Scientist: The target is a GRAM domain-containing protein from Stentor coeruleus, possibly just one domain of it.

Its sequence is: MAFNPSLDRNFYPQLFPSEIIIIIYPNVYGSLHLENNIPIRNLGTLFLTNARLVFINQDLNKISSNFALHLNLISSEKLIQVSHTLSYFEGHTVPYGNYMPAPGMFKFEMLQDPRPLNISISNLLFQIRRTEHQARFVNKSVNTTLPPVSDNAFVDPNDPDIMYVVDQNKN

The starting minibinder, 63 residues long, is: MSRAFRKFLETMSDEEAERFLEELEERLLSLAQRAASEGDARSFEILLKMIEFVADFLKERRQ

Backbone model:
Amino acid sequence: MAFNPSLDRNFYPQLFPSEIIIIIYPNVYGSLHLENNIPIRNLGTLFLTNARLVFINQDLNKISSNFALHLNLISSEKLIQVSHTLSYFEGHTVPYGNYMPAPGMFKFEMLQDPRPLNISISNLLFQIRRTEHQARFVNKSVNTTLPPVSDNAFVDPNDPDIMYVVDQNKN
Amino acid sequence: MSRAFRKFLETMSDEEAERFLEELEERLLSLAQRAASEGDARSFEILLKMIEFVADFLKERRQ
Repeated sequence: MAFNPSLDRNFYPQLFPSEIIIIIYPNVYGSLHLENNIPIRNLGTLFLTNARLVFINQDLNKISSNFALHLNLISSEKLIQVSHTLSYFEGHTVPYGNYMPAPGMFKFEMLQDPRPLNISISNLLFQIRRTEHQARFVNKSVNTTLPPVSDNAFVDPNDPDIMYVVDQNKN
Repeated sequence: MSRAFRKFLETMSDEEAERFLEELEERLLSLAQRAASEGDARSFEILLKMIEFVADFLKERRQ
């Protein structure tokens, strides 16, 4: 389930194996609207990891409206610079079993400089999408850099809020 | 109403209007940052919409 991702003791996202936090943007207005569901719109913190975007409410009593978007499950993403102070990062969600049960839309409204986010997420999505293409040509033994979330991302069978990202380190 | 605000901006020179809009946006940004630090999500949302509103007028003038 994309909602209510697992948190650590400091109310940061509980990281998957080999997952690292790349960017933290506090004071973001985040929204997620899956078809036939009530829209979520809250003030909180946006985390970018090498596997997902995680939005965590500033109000720690509203954890059920926290959400995580695995990078292989987003599409049509774009950054819109509304002014020199306000930027939107928005896109669509791709359905995926019980984790992402319907298509939807996400939007993050930020007052921070959006360029670090734009650069990092563009590079990650390029790597994820290129790795899928390369795997088709070379059988999948090649990827060693960033985790290939699309081919090796799966939900924990005991906790649907946990997604494993498997690196090519097979020893 | 955006019509009334547009007519107000037309009462000043292009340079005055642009400076007014830029100053307004800076003040809205400061208020939004304060609302966020206080956990005031409703005020934050409203202030972001006001920033977007101001940004639309700045975009038109830089056409």

Where do they meet?

Colleague: The site spans target strands bearing Asn27, Tyr29, Leu43, Tyr88 and Glu109, and loops bearing Gln58, Val82 through Leu86, and Leu111. The binder faces it with its second and third helices. All structures and binding outcomes here are computed predictions, not measurements. Each mutant is built on and compared with the incumbent, the best design so far.

Scientist: If Glu25Leu + Glu52Ile goes into the binder, is the complex more or less stable?

Colleague: Far less stable, by prediction. In the incumbent, Glu25 on helix 2 hydrogen-bonds to target Ser83 and Thr85, while Glu52 on helix 3 bonds to target Tyr88 and rests against it and Val82. Neither new side chain can form such bonds, a plausible cause, but the mutant has no reliable placement to inspect.

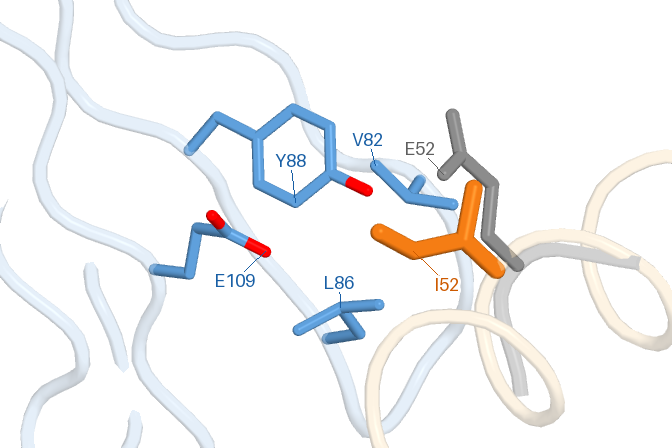
Glu52Ile overlaid on the earlier pose, with the old side chain gray, the new one orange, and target Val82, Leu86, Tyr88 and Glu109 blue. In every panel, a dashed line is a polar contact in that particular model; the description keeps to bonds found in a majority of the models.

Scientist: Which way does Ala55Leu shift affinity?

Colleague: Sharply downward, the prediction says. Ala55 on helix 3 sits against target Val82, and with leucine no dependable binding arrangement emerges. Since this substitution comes alone, I infer that there is little room for a larger side chain.

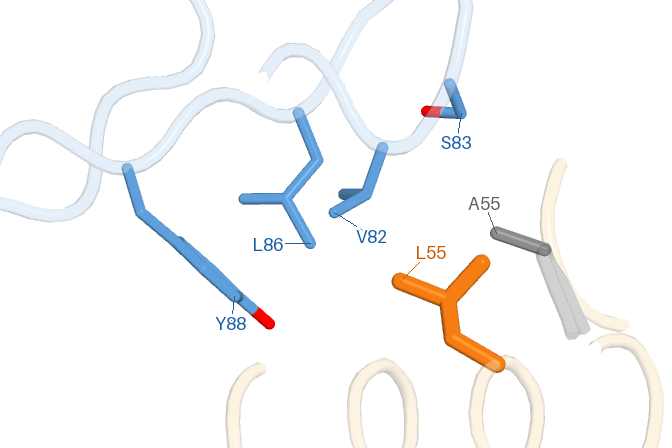
Ala55Leu with target Val82, Ser83, Leu86 and Tyr88.

Scientist: How does Ser2Arg change the interaction?

Colleague: It is expected to stay about the same. Neither serine nor arginine at this helix 1 position keeps a contact with the target. The starting design remains the incumbent.

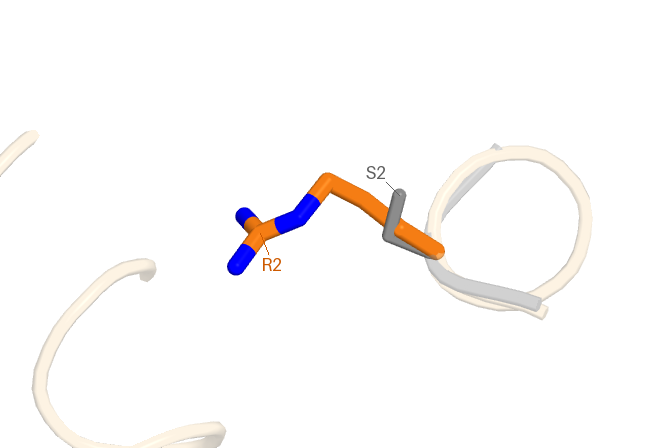
Ser2Arg, with no target residue near enough to draw.

Scientist: With Glu25Lys + Gly39Ala, is the complex more or less stable?

Colleague: Much less stable as modelled, with no trustworthy docking. Lysine reverses the charge facing target Ser83 and Thr85 and cannot accept their hydrogen bonds. Binder Gly39, in a loop, only grazes target Leu43 and Gln58, but alanine could restrict that turn. Either substitution might be responsible.

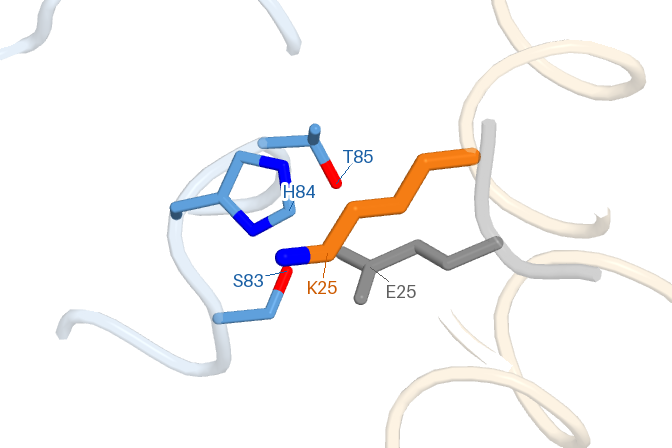
Glu25Lys overlaid on the earlier pose, with target Ser83, His84 and Thr85.

Scientist: Predict the direction of affinity for Ala32Val + Ala36His.

Colleague: Downward; computed affinity drops steeply. On helix 2, Ala36 nestles against target Asn27 and Leu43, with a backbone hydrogen bond to Gln58, and binder Ala32 brushes target Leu111. The mutant's placement is uncertain, but added bulk may hold the helix away from the surface.

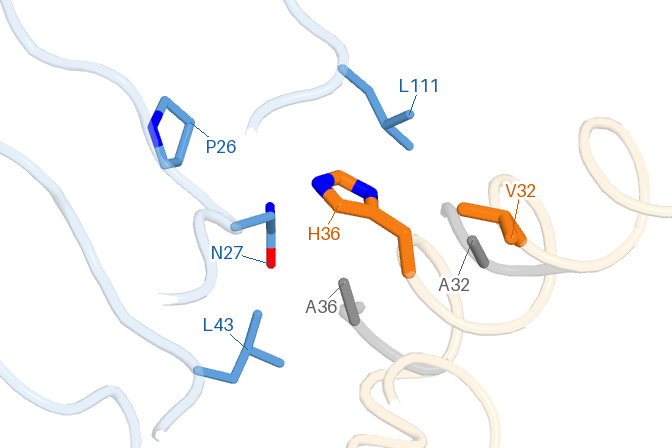
Ala32Val + Ala36His with target Pro26, Asn27, Leu43 and Leu111.

Scientist: What does Phe44Leu + Glu52Pro do to the interaction?

Colleague: It is predicted to weaken it greatly, leaving no convincing fit. Phe44 on helix 3 lies against target Asn27, Tyr29, Leu43 and Leu111, and leucine offers less surface to cover them. Proline cannot bond to target Tyr88 as glutamate does, and may also kink the helix.

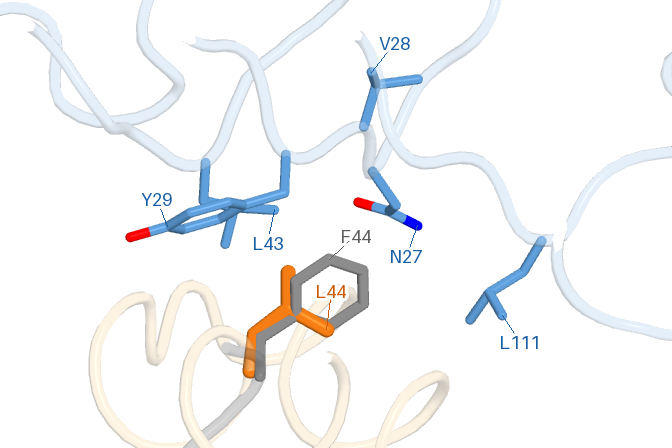
Phe44Leu overlaid on the earlier pose, with target Asn27, Tyr29, Leu43 and Leu111.

Scientist: Does Phe44Trp + Glu52Ala make the complex more or less stable?

Colleague: Far less stable in the prediction, with the binder's position unresolved. Tryptophan stays aromatic but may be too large for the patch around target Tyr29 and Leu43, while alanine lacks the group that bonds to target Tyr88. The pairing prevents separating these effects.

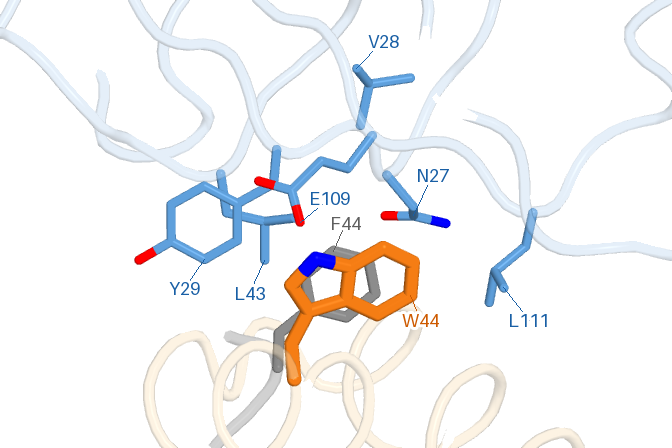
Phe44Trp with target Asn27, Tyr29, Leu43, Glu109 and Leu111.

Scientist: In which direction does Glu10Asp + Lys49Arg move affinity?

Colleague: Upward; predicted affinity rises, and this mutant becomes the incumbent. Lys49 on helix 3 has no lasting target contact, whereas arginine forms a salt bridge with target Glu109 and a hydrogen bond to Tyr88. Binder Glu52 stops packing against that tyrosine. Position 10 on helix 1 holds no contact either way, so arginine's broad, charged tip is the likelier explanation, though it is not tested alone.

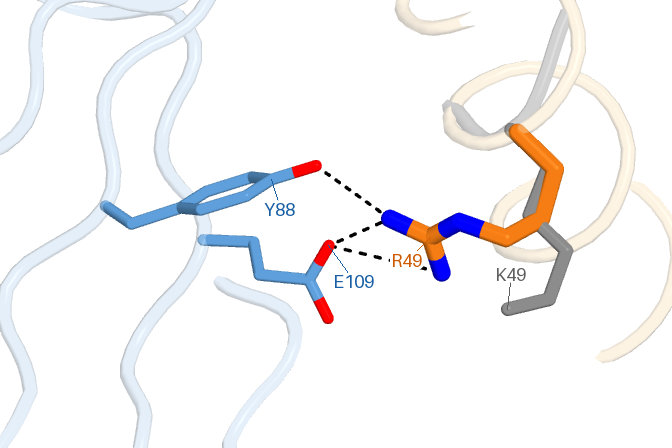
Lys49Arg with target Tyr88 and Glu109.

Scientist: How does Leu29Ala + Gln33Leu alter the interaction?

Colleague: It strengthens the modelled interaction, and both substitutions carry forward. On helix 2, Leu29 touches target Thr85 and Leu111. Alanine keeps only Thr85, while the new Leu33 reaches target Leu111, where glutamine has no steady partner. This suggests a useful handover of hydrophobic packing to the next helical turn.

Elsewhere, binder Glu25 gains a bond to the backbone of target Thr85, and binder Arg49 loses its bond to target Tyr88. Binder Glu52 leans on that ring again, but comes near the like charge of target Glu109.

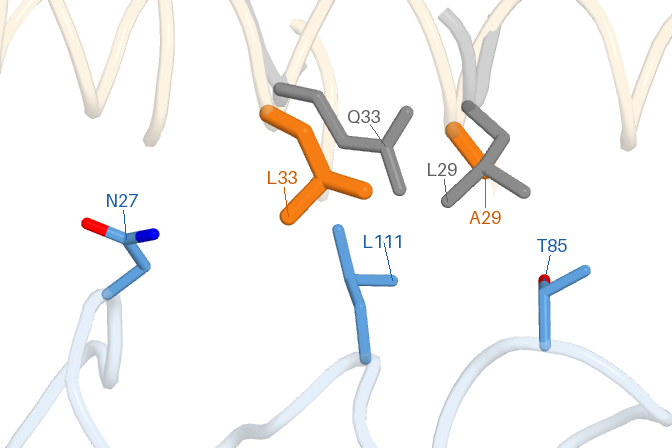
Leu29Ala + Gln33Leu with target Asn27, Thr85 and Leu111.

Scientist: If Glu45Leu + Ile51Phe goes in, is the complex more or less stable?

Colleague: Much less stable, as computed, and no clear binding mode remains. On helix 3, Glu45 both touches and hydrogen-bonds to target Tyr29, and binder Ile51 meets target Leu86. Leucine cannot supply that bond, and phenylalanine may crowd the target loop.

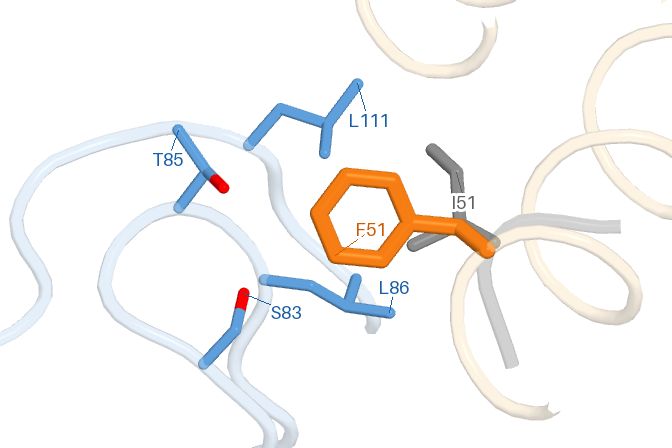
Ile51Phe with target Ser83, Thr85, Leu86 and Leu111.

Scientist: Which way does affinity go with Glu25Leu + Phe44Val?

Colleague: Steeply downward, by prediction, without a reliable docked structure. Leucine removes the carboxylate that bonds to target Ser83 and Thr85. Valine is probably too short to replace the ring against target Tyr29 and Leu43, and suits helices less well.

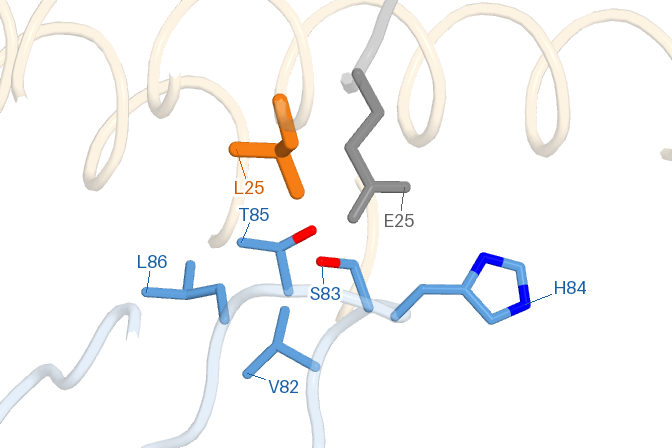
Glu25Leu with target Val82, Ser83, His84, Thr85 and Leu86.

Scientist: How does Ala41Val + Ile51Tyr affect the interaction?

Colleague: It is expected to weaken it severely. On helix 3, Ala41 rests on target Leu43, and binder Ile51 on target Leu86. Both substitutions add bulk where the surfaces already meet, so crowding is plausible, though the mutant cannot be placed well enough to tell.

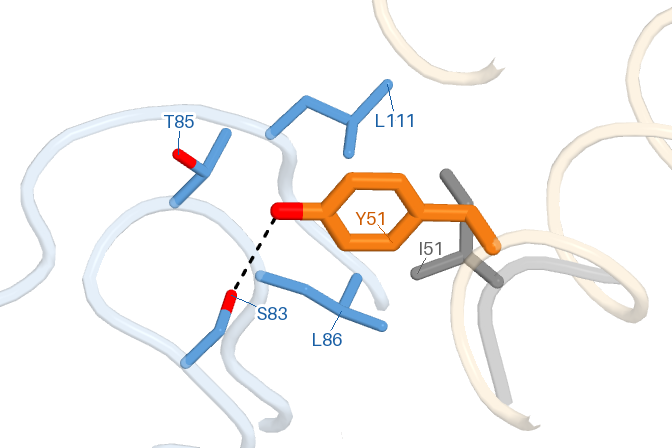
Ile51Tyr with target Ser83, Thr85, Leu86 and Leu111.

Scientist: Is the complex more or less stable with Glu26Leu + Leu48Asp?

Colleague: Less stable in the model, and the binder sits differently. In the incumbent, Glu26 on helix 2 hydrogen-bonds to target His84; leucine instead touches target Val82. Binder Leu48 on helix 3 lies against target Tyr29, Glu109 and Leu111, whereas aspartate only hydrogen-bonds to Tyr29. Lost packing and a negative charge near target Glu109 could explain the shift.

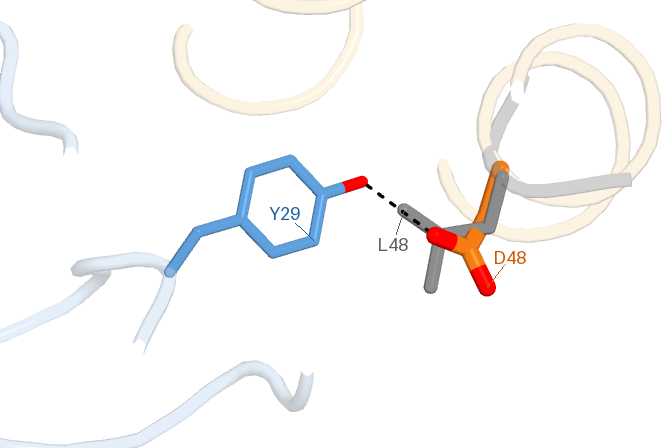
Leu48Asp with target Tyr29, the old binder overlaid on the new pose.

Scientist: Predict how Glu25Met + Ile51Gln shifts affinity.

Colleague: Downward; expected affinity drops. Methionine lies against target Ser83 and His84 but loses glutamate's hydrogen bonds. Glutamine trades packing against target Leu86 for a bond to Thr85. Binder Glu22 and Phe44 pick up contacts with target His84 and Asn27, respectively, apparently without making up the loss.

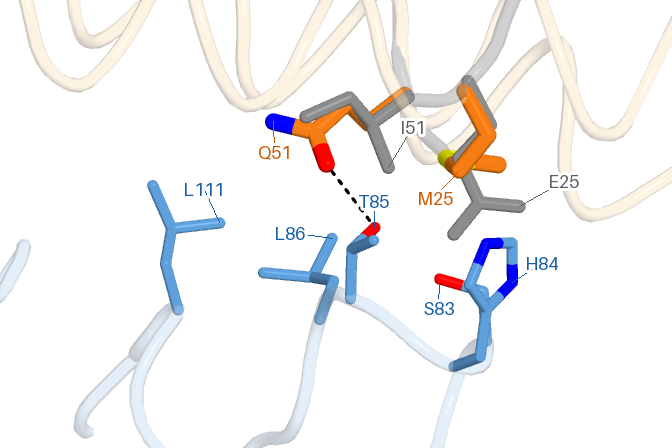
Glu25Met + Ile51Gln with target Ser83, His84, Thr85, Leu86 and Leu111.

Scientist: How does Glu25Asp change the interaction?

Colleague: It is predicted to strengthen it, making this mutant the incumbent. Aspartate keeps the hydrogen bonds to target Ser83 and Thr85 and still rests against Thr85, but gives up the bond to that residue's backbone and the packing against His84. The contacts alone do not explain the gain. Perhaps the shorter side chain loses less freedom on binding.

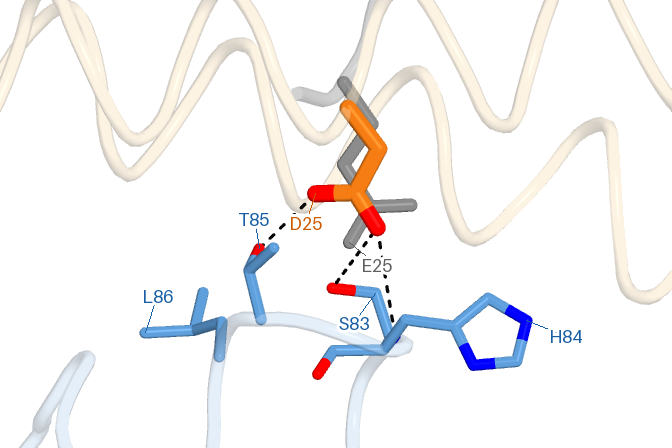
Glu25Asp with target Ser83, His84, Thr85 and Leu86.

Scientist: If Asp25Tyr + Arg49Tyr goes in, is the complex more or less stable?

Colleague: Far less stable by prediction, with no credible placement. One tyrosine replaces the small acid bonded to target Ser83 and Thr85, and the other removes the positive charge paired with target Glu109. Both losses may matter.

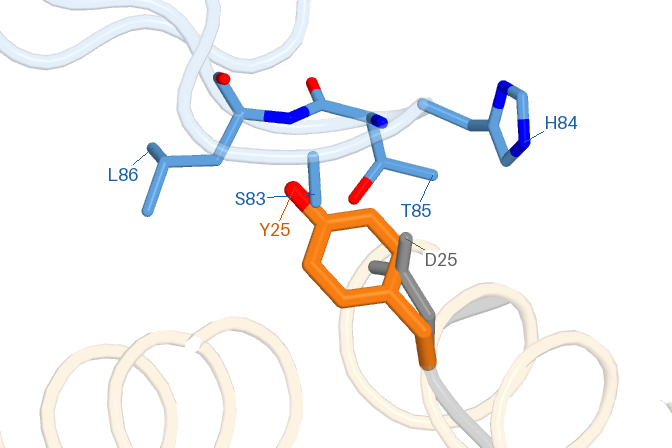
Asp25Tyr overlaid on the earlier pose, with target Ser83, His84, Thr85 and Leu86.

Scientist: Which design is best overall?

Colleague: The one carrying Glu10Asp + Glu25Asp + Leu29Ala + Gln33Leu + Lys49Arg. It is predicted to bind far better than the start, with a confidently modelled interface.

Its sequence is: MSRAFRKFLDTMSDEEAERFLEELDERLASLALRAASEGDARSFEILLRMIEFVADFLKERRQ

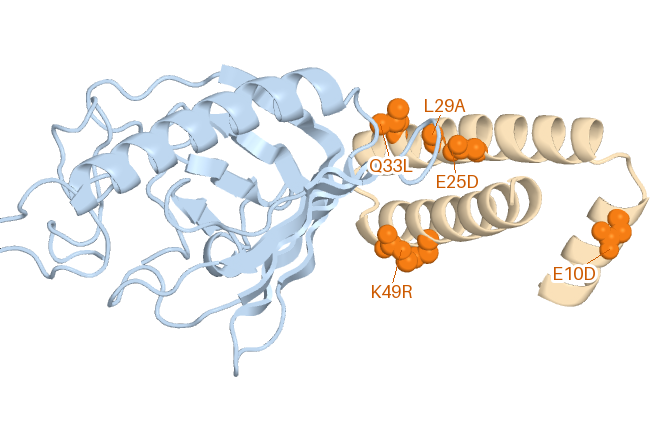
The final complex, with the target pale blue, the binder pale orange, and side chains that differ from the start as orange spheres.

Scientist: What does this target want from a binder?

Colleague: On helix 2, the predictions favor an acid at position 25, preferably aspartate, for target Ser83 and Thr85. They also favor binder Ala29 together with Leu33, covering target Thr85 and Leu111.

On helix 3, they favor hydrophobic Phe44 and Leu48 over the patch formed by target Tyr29, Leu43 and Leu111, and binder Ile51 against target Leu86. Around these, binder Glu45, Arg49 and Glu52 provide polar partners for target Tyr29, Glu109 and Tyr88, respectively. Alanine suits the close approaches at binder positions 36, 41 and 55.

The predictions argue against enlarging those alanines, resizing Phe44, putting an aromatic ring at 51 or an acid at 48, and stripping away the polar partners. Most of that rests on paired substitutions; at the interface, only the benefit of Glu25Asp and the cost of Ala55Leu are seen in isolation.